Nanobody mutations against a DRBM domain-containing protein

The target is a DRBM domain-containing protein from Jaapia argillacea MUCL 33604.

Target sequence: MPKRPTTNRTALSNLLQGRRETNLLVWEDTVVGPAHNPLWTSVVIFNDKECGRASGPTKNDAREAAAGQALQSMR

Starting nanobody, numbered sequentially like the target: DVQLVESGGGLVQPGGSLRLSCAASGRSISNNVVGWFRQAPGKEREFVVAISGSGRTYDAVSLEGRFTISRDNAKNTVYLQINSLRPEDTAVYYCASSRGRYVPNITRPSEWAYWGQGTLVTVSS

None of these binders was made or assayed, and all structures and binding effects are predictions.

Design 1. The template, or best design so far, is initially the starting nanobody. What does Y58D+R108I do to it?

Result: Predicted affinity is lower. The binder trades an aromatic ring in CDR2 for an acid, and a positive charge in CDR3 for a hydrophobic group. Neither version is placed reliably on the target, so contacts cannot explain the difference.

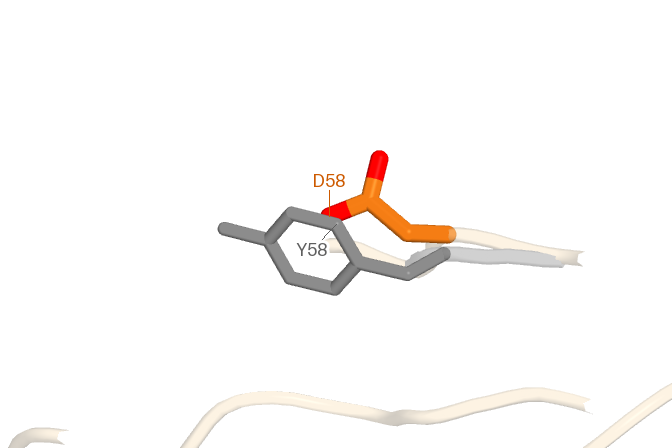
Y58D, with the old binder overlaid on the new pose and no target residue near enough to draw; close-ups show old side chains in gray, new ones in orange and target residues in blue. Dashes in these pictures mark polar contacts in a single prediction; the text goes by what most predictions agree on, which may be fewer bonds.

Design 2. How does R56E+D59V, both in the binder's CDR2, compare with the template?

Result: Predicted binding is weaker. One charge is reversed and another removed, and the binding position remains uncertain.

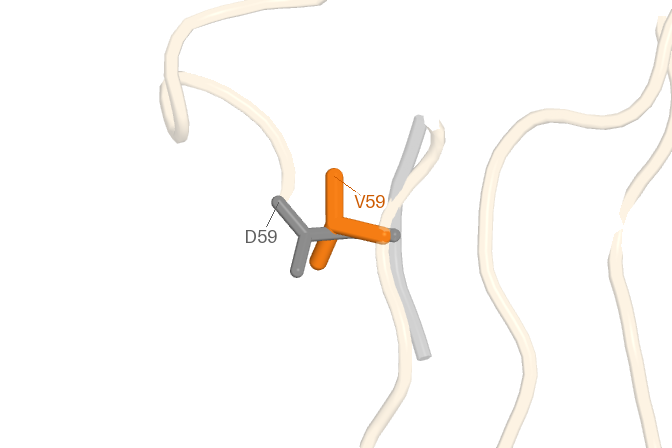
D59V, with the old binder overlaid on the new pose and no target residue in range.

Design 3. What happens with Y58N in CDR2 and T107I in CDR3?

Result: The pair comes out behind in the prediction. The binder's ring at 58 becomes a small amide and position 107 loses its hydroxyl, with no trustworthy interface to interpret.

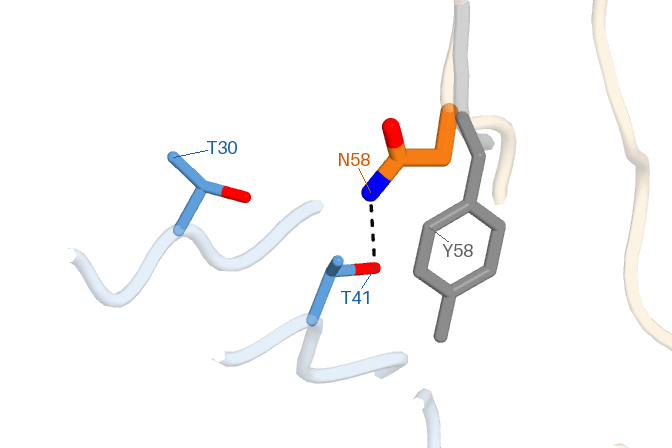
Y58N near target Thr30 and Thr41, with the old binder overlaid on the new pose.

Design 4. What is the effect of R56Q+Y58V?

Result: The predicted effect is negative. The binder's CDR2 gives up a positive charge and an aromatic surface, and its placement stays unresolved.

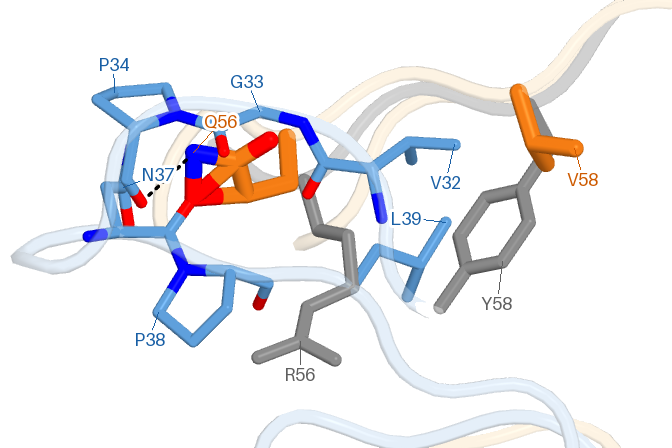
R56Q+Y58V near target Val32, Pro34, Asn37 and Leu39, with the old binder overlaid on the new pose.

Design 5. How does D59L+T107F fare?

Result: It is predicted to diminish binding. Hydrophobic side chains replace polar ones in both CDR2 and CDR3, but no dependable pose emerges.

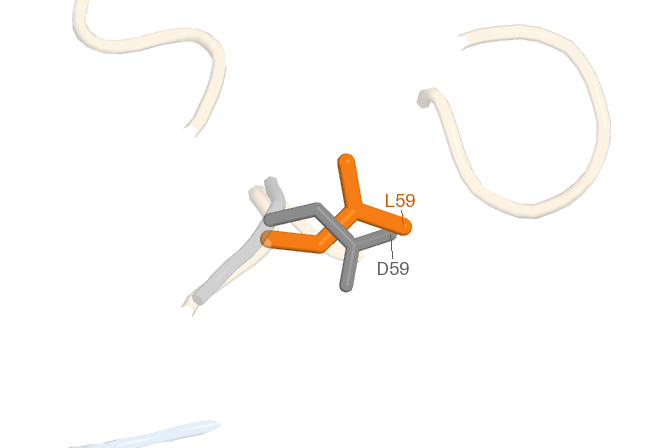
D59L, with the old binder overlaid on the new pose and no target residue close by.

Design 6. What follows from T57R+T107L?

Result: Predicted affinity is lower. The binder's two threonines give way to a long cation in CDR2 and a hydrophobe in CDR3. The docking is too uncertain to say which matters.

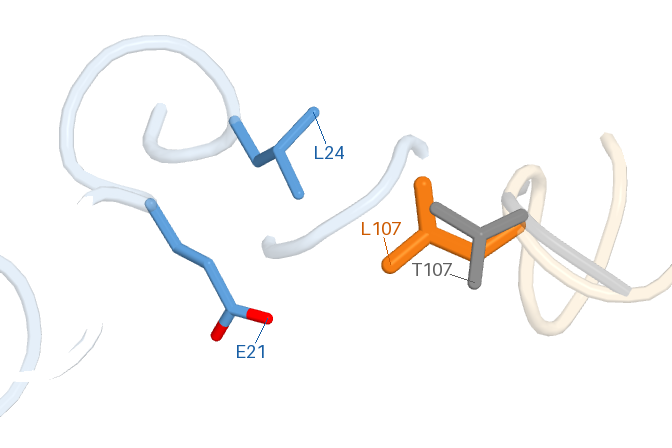
T107L near target Glu21 and Leu24, with the old binder overlaid on the new pose.

Design 7. What does D59Y do on its own?

Result: Predicted binding is weaker. As a lone mutation, it shows that the prediction prefers aspartate to tyrosine at this CDR2 position, though there are no reliable contacts to say why.

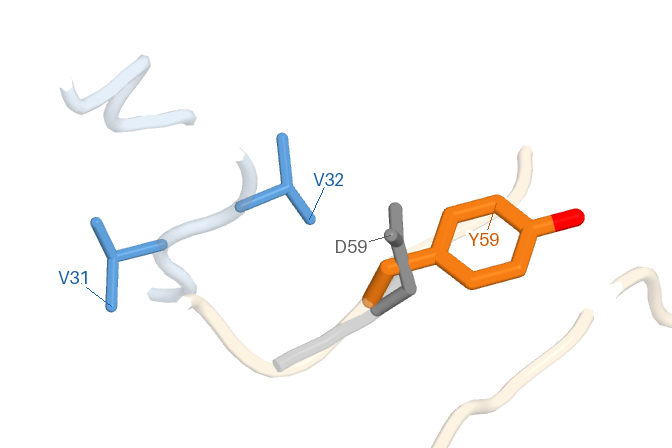
D59Y near target Val31 and Val32, with the old binder overlaid on the new pose.

Design 8. Where does R56T+N105T stand?

Result: It comes out behind in the prediction. Short, branched threonines replace the binder's CDR2 arginine and a CDR3 asparagine, without settling how it meets the target.

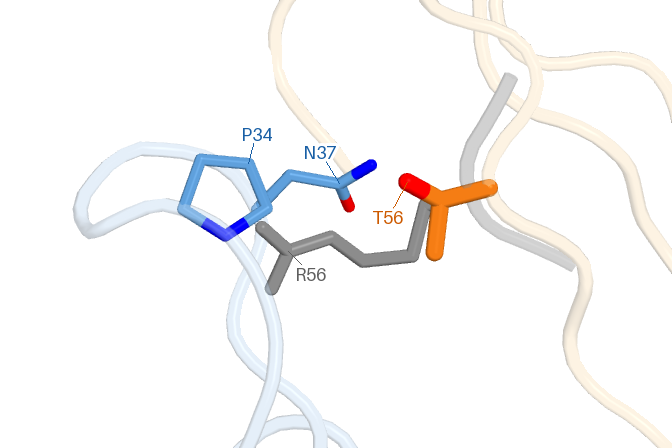
R56T near target Pro34 and Asn37, with the old binder overlaid on the new pose.

Design 9. How does T57V+D59W change the prediction?

Result: The predicted effect is negative. The binder's CDR2 loses a hydroxyl and exchanges an acid for a large ring, and the pose remains in doubt.

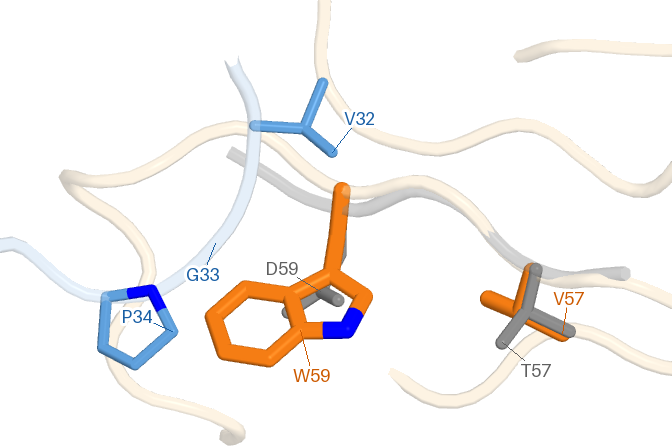
T57V+D59W near target Val32, Gly33 and Pro34, with the old binder overlaid on the new pose.

Design 10. What about D59Q+T107N?

Result: These mutations are predicted to diminish binding. Neutral amides in CDR2 and CDR3 keep both binder positions polar, but yield no well-defined interface.

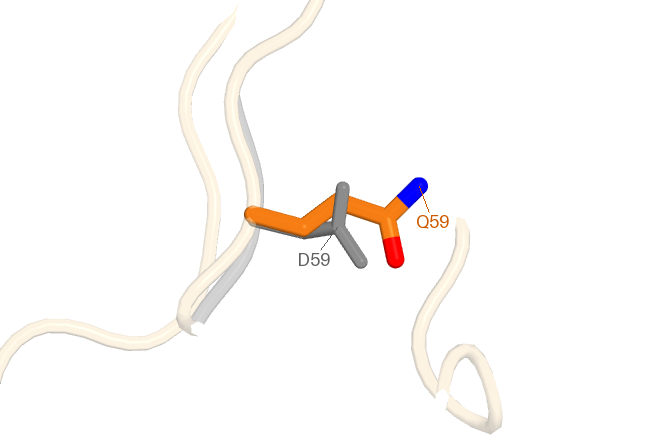
D59Q, with the old binder overlaid on the new pose and no target residue near enough to show.

Design 11. What comes of R56N+T57N?

Result: Predicted affinity is lower. The adjacent asparagines can form hydrogen bonds but leave CDR2 without its arginine. The binder's placement is again unreliable, so the starting sequence remains the template.

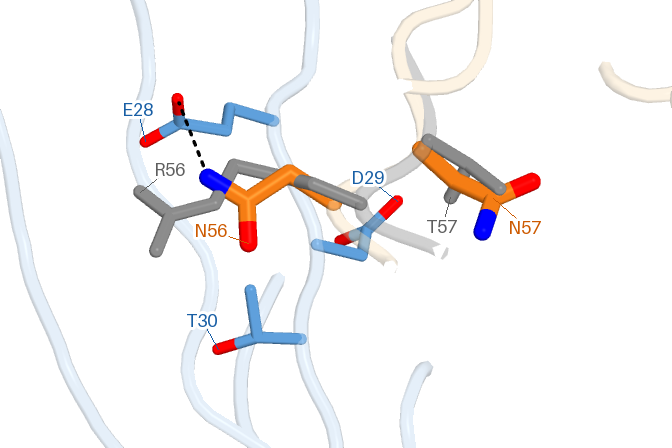
R56N+T57N near target Glu28, Asp29 and Thr30.

Design 12. What does T57M do on its own?

Result: Predicted binding is stronger, and a credible pose appears. The binder's Met57, in CDR2, forms a backbone-to-backbone hydrogen bond with Asp29 on a target strand and rests against target Trp40.

That hydrogen bond needs no particular side chain, so methionine may help through its flexible, nonpolar reach. It is also unbranched, unlike threonine. Arginine, valine and asparagine were tried here only alongside other mutations, which limits comparison. T57M enters the template.

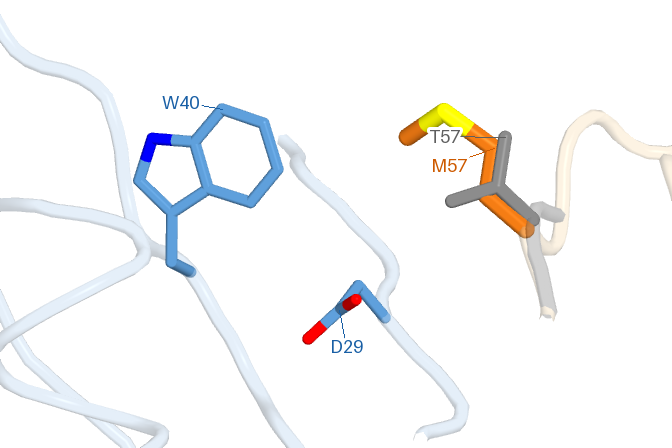
T57M with target Asp29 and Trp40.

Design 13. With Met57 in place, what is the effect of I106V+T107R in CDR3?

Result: Predicted affinity is much higher. The binder's Thr107 only grazed target Asn23, Leu24 and Val26. Arg107 lies against Leu24 and Val26, hydrogen-bonds to Asn47 and forms a salt bridge with Asp48, the latter two in a target loop. The binder's Ile106 had no persistent contact, while Val106 brushes target Val26.

Elsewhere, the binder's Arg108 gains a salt bridge to target Asp48, and its Arg56 settles against target Glu28. The binder also loses contacts: Tyr58's hydrogen bond to Glu28, Asp59's packing with Trp27 and Val61's with Ser13.

Arginine plausibly suits this spot because its hydrocarbon stem covers a nonpolar patch while its charged tip reaches the acidic loop. Still, the gain belongs to the pair, and both mutations join the template.

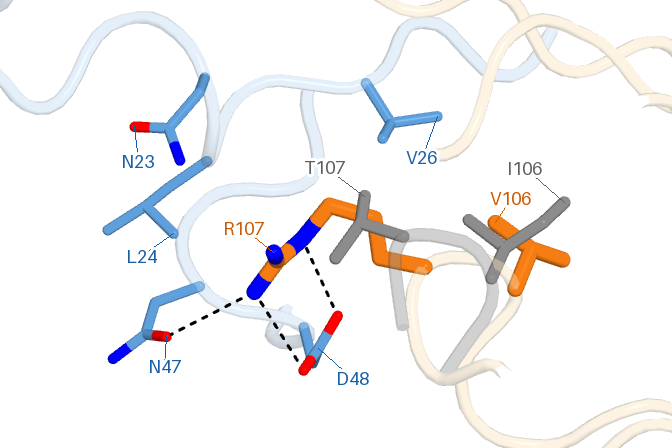
I106V+T107R with target Asn23, Leu24, Val26, Asn47 and Asp48.

Design 14. How does R56F+R107K compare with this template?

Result: Predicted binding is far weaker, and the pose becomes unreliable. In the template, the binder's Arg56 lies against target Glu28 and Thr30 and forms a salt bridge with Glu28, which phenylalanine cannot do. Lysine keeps the charge at 107 but lacks arginine's broad hydrogen-bonding head, so it may engage target Asn47 and Asp48 less well. Either mutation, or both, could account for the drop.

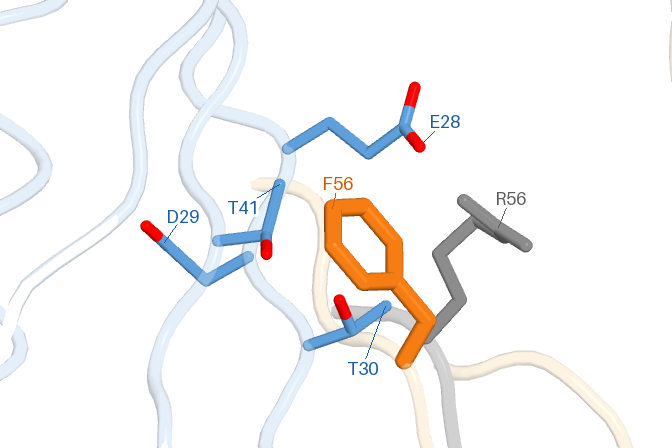
R56F near target Glu28, Asp29, Thr30 and Thr41, with the variant overlaid on the earlier design's pose.

Design 15. What happens with G55N in CDR2 and N105G in CDR3?

Result: The pair comes out ahead in the prediction. The binder's Asn55 only skims target Asp29, as glycine did. Its Asn105 sat against target Asp48, which Gly105 hardly reaches, while its Asp59 regains packing with target Trp27.

These contacts do not clearly explain the gain. Glycine might let CDR3 adjust around Asp48, but neither mutation is tested alone. Both are carried into the template.

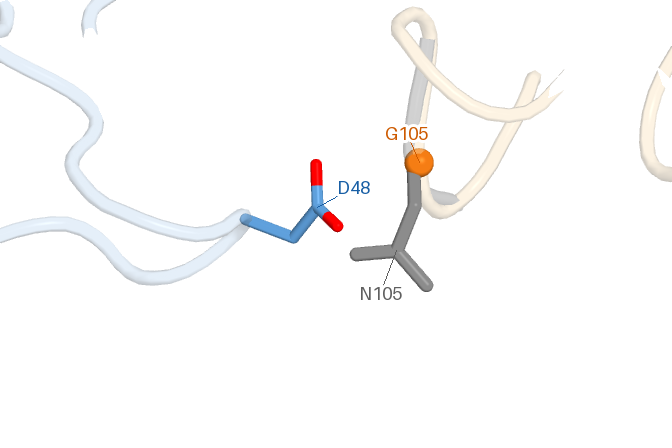
N105G with target Asp48.

Design 16. What does Y58L+R108N do?

Result: The predicted effect is strongly negative, and the binder no longer docks convincingly. In the template, its Tyr58 covers Val26, Glu28 and Ile45 on the target's strands, and its Arg108 makes both close contact and a salt bridge with target Asp48. Leucine stays hydrophobic but lacks the flat ring, while asparagine is shorter than arginine and uncharged. Both losses are plausible causes.

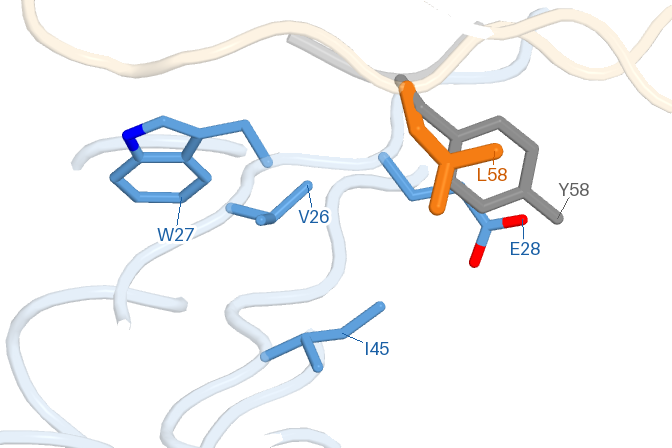
Y58L near target Val26, Trp27, Glu28 and Ile45.

Design 17. How does N55S+Y58Q, both in CDR2, fare?

Result: It is predicted to diminish binding sharply, leaving no dependable pose. The binder's Asn55 had only a glancing contact with target Asp29, whereas glutamine replaces the ring that covered target Val26, Glu28 and Ile45. Losing Tyr58 is thus the likelier cause. That fits the lower predictions with aspartate, asparagine, valine and leucine there, although each came with a second mutation.

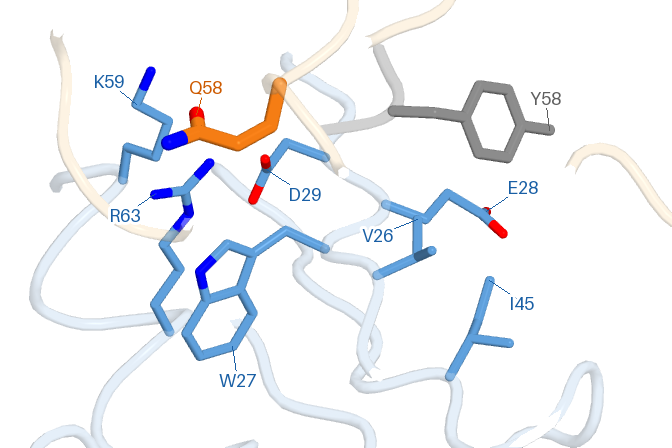
Y58Q near target Val26, Trp27, Glu28, Asp29, Ile45, Lys59 and Arg63, with the variant overlaid on the earlier design's pose.

Design 18. What is the effect of R56S+R107V?

Result: Predicted affinity is much lower. The binder's Ser56 merely brushes target Glu28, Asp29 and Thr30, losing arginine's packing and salt bridge. Its Val107 makes only faint contact with target Asn23, Val26 and Asp48, without the hydrogen bond to Asn47 or the salt bridge to Asp48. The binder's Tyr58 recovers its hydrogen bond to target Glu28, but this does not compensate. The short, neutral side chains seem to lack the reach and charge these sites favor, though their separate costs are unknown.

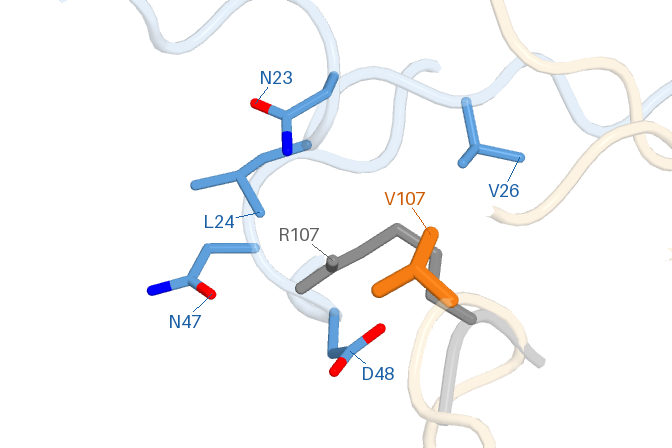
R107V with target Asn23, Leu24, Val26, Asn47 and Asp48.

The best design overall is design 15, which carries G55N+T57M+N105G+I106V+T107R. Its modelled interface is well defined, and its predicted binding is far stronger than that of the starting nanobody.

Final sequence: DVQLVESGGGLVQPGGSLRLSCAASGRSISNNVVGWFRQAPGKEREFVVAISGSNRMYDAVSLEGRFTISRDNAKNTVYLQINSLRPEDTAVYYCASSRGRYVPGVRRPSEWAYWGQGTLVTVSS

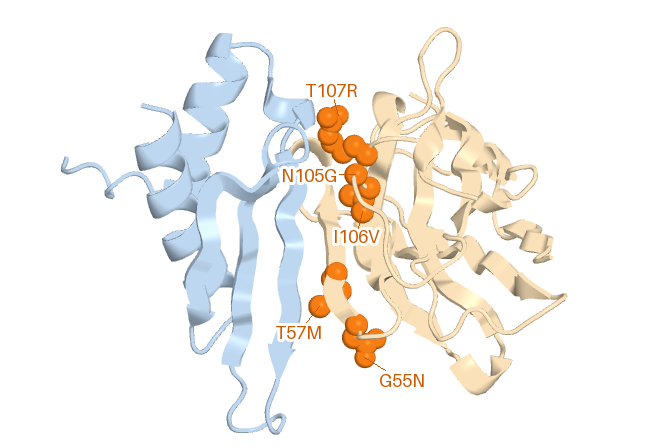
The final complex, with the target in pale blue, the binder in pale orange and side chains that differ from the start as orange spheres.

What does this target want from a binder? The predictions favor backbone pairing along its strand from Leu25 to Asp29. The binder's Met57, Asp59 and Val61 hydrogen-bond through their backbones to target Asp29, Trp27 and Leu25, respectively. Methionine at 57 is the only favorable mutation shown in isolation, although its Trp40 contact is not evident in the final model. The binder's Asp59 also forms a salt bridge with target Arg63, despite lying near the like-charged target Asp29, and every design replacing it has lower predicted affinity.

The predictions also favor nonpolar cover around target Val26, supplied by the binder's aromatic Tyr58 and Phe47, its small hydrophobic Val61 and Val106, and the stem of Arg107. At the edge, binder Ser62 rests against target Thr22. The target's acids favor long, positive side chains: binder Arg56 for Glu28, and Arg107 and Arg108 for Asp48. Asn55 and Gly105 are favored as a pair but make little contact.

The predictions argue against removing the ring at binder position 58, the acid at 59 or any of those three arginines, and even lysine at 107 is unsupported as a substitute. Most of this evidence comes from paired mutations, so it supports the overall pattern more firmly than any single residue.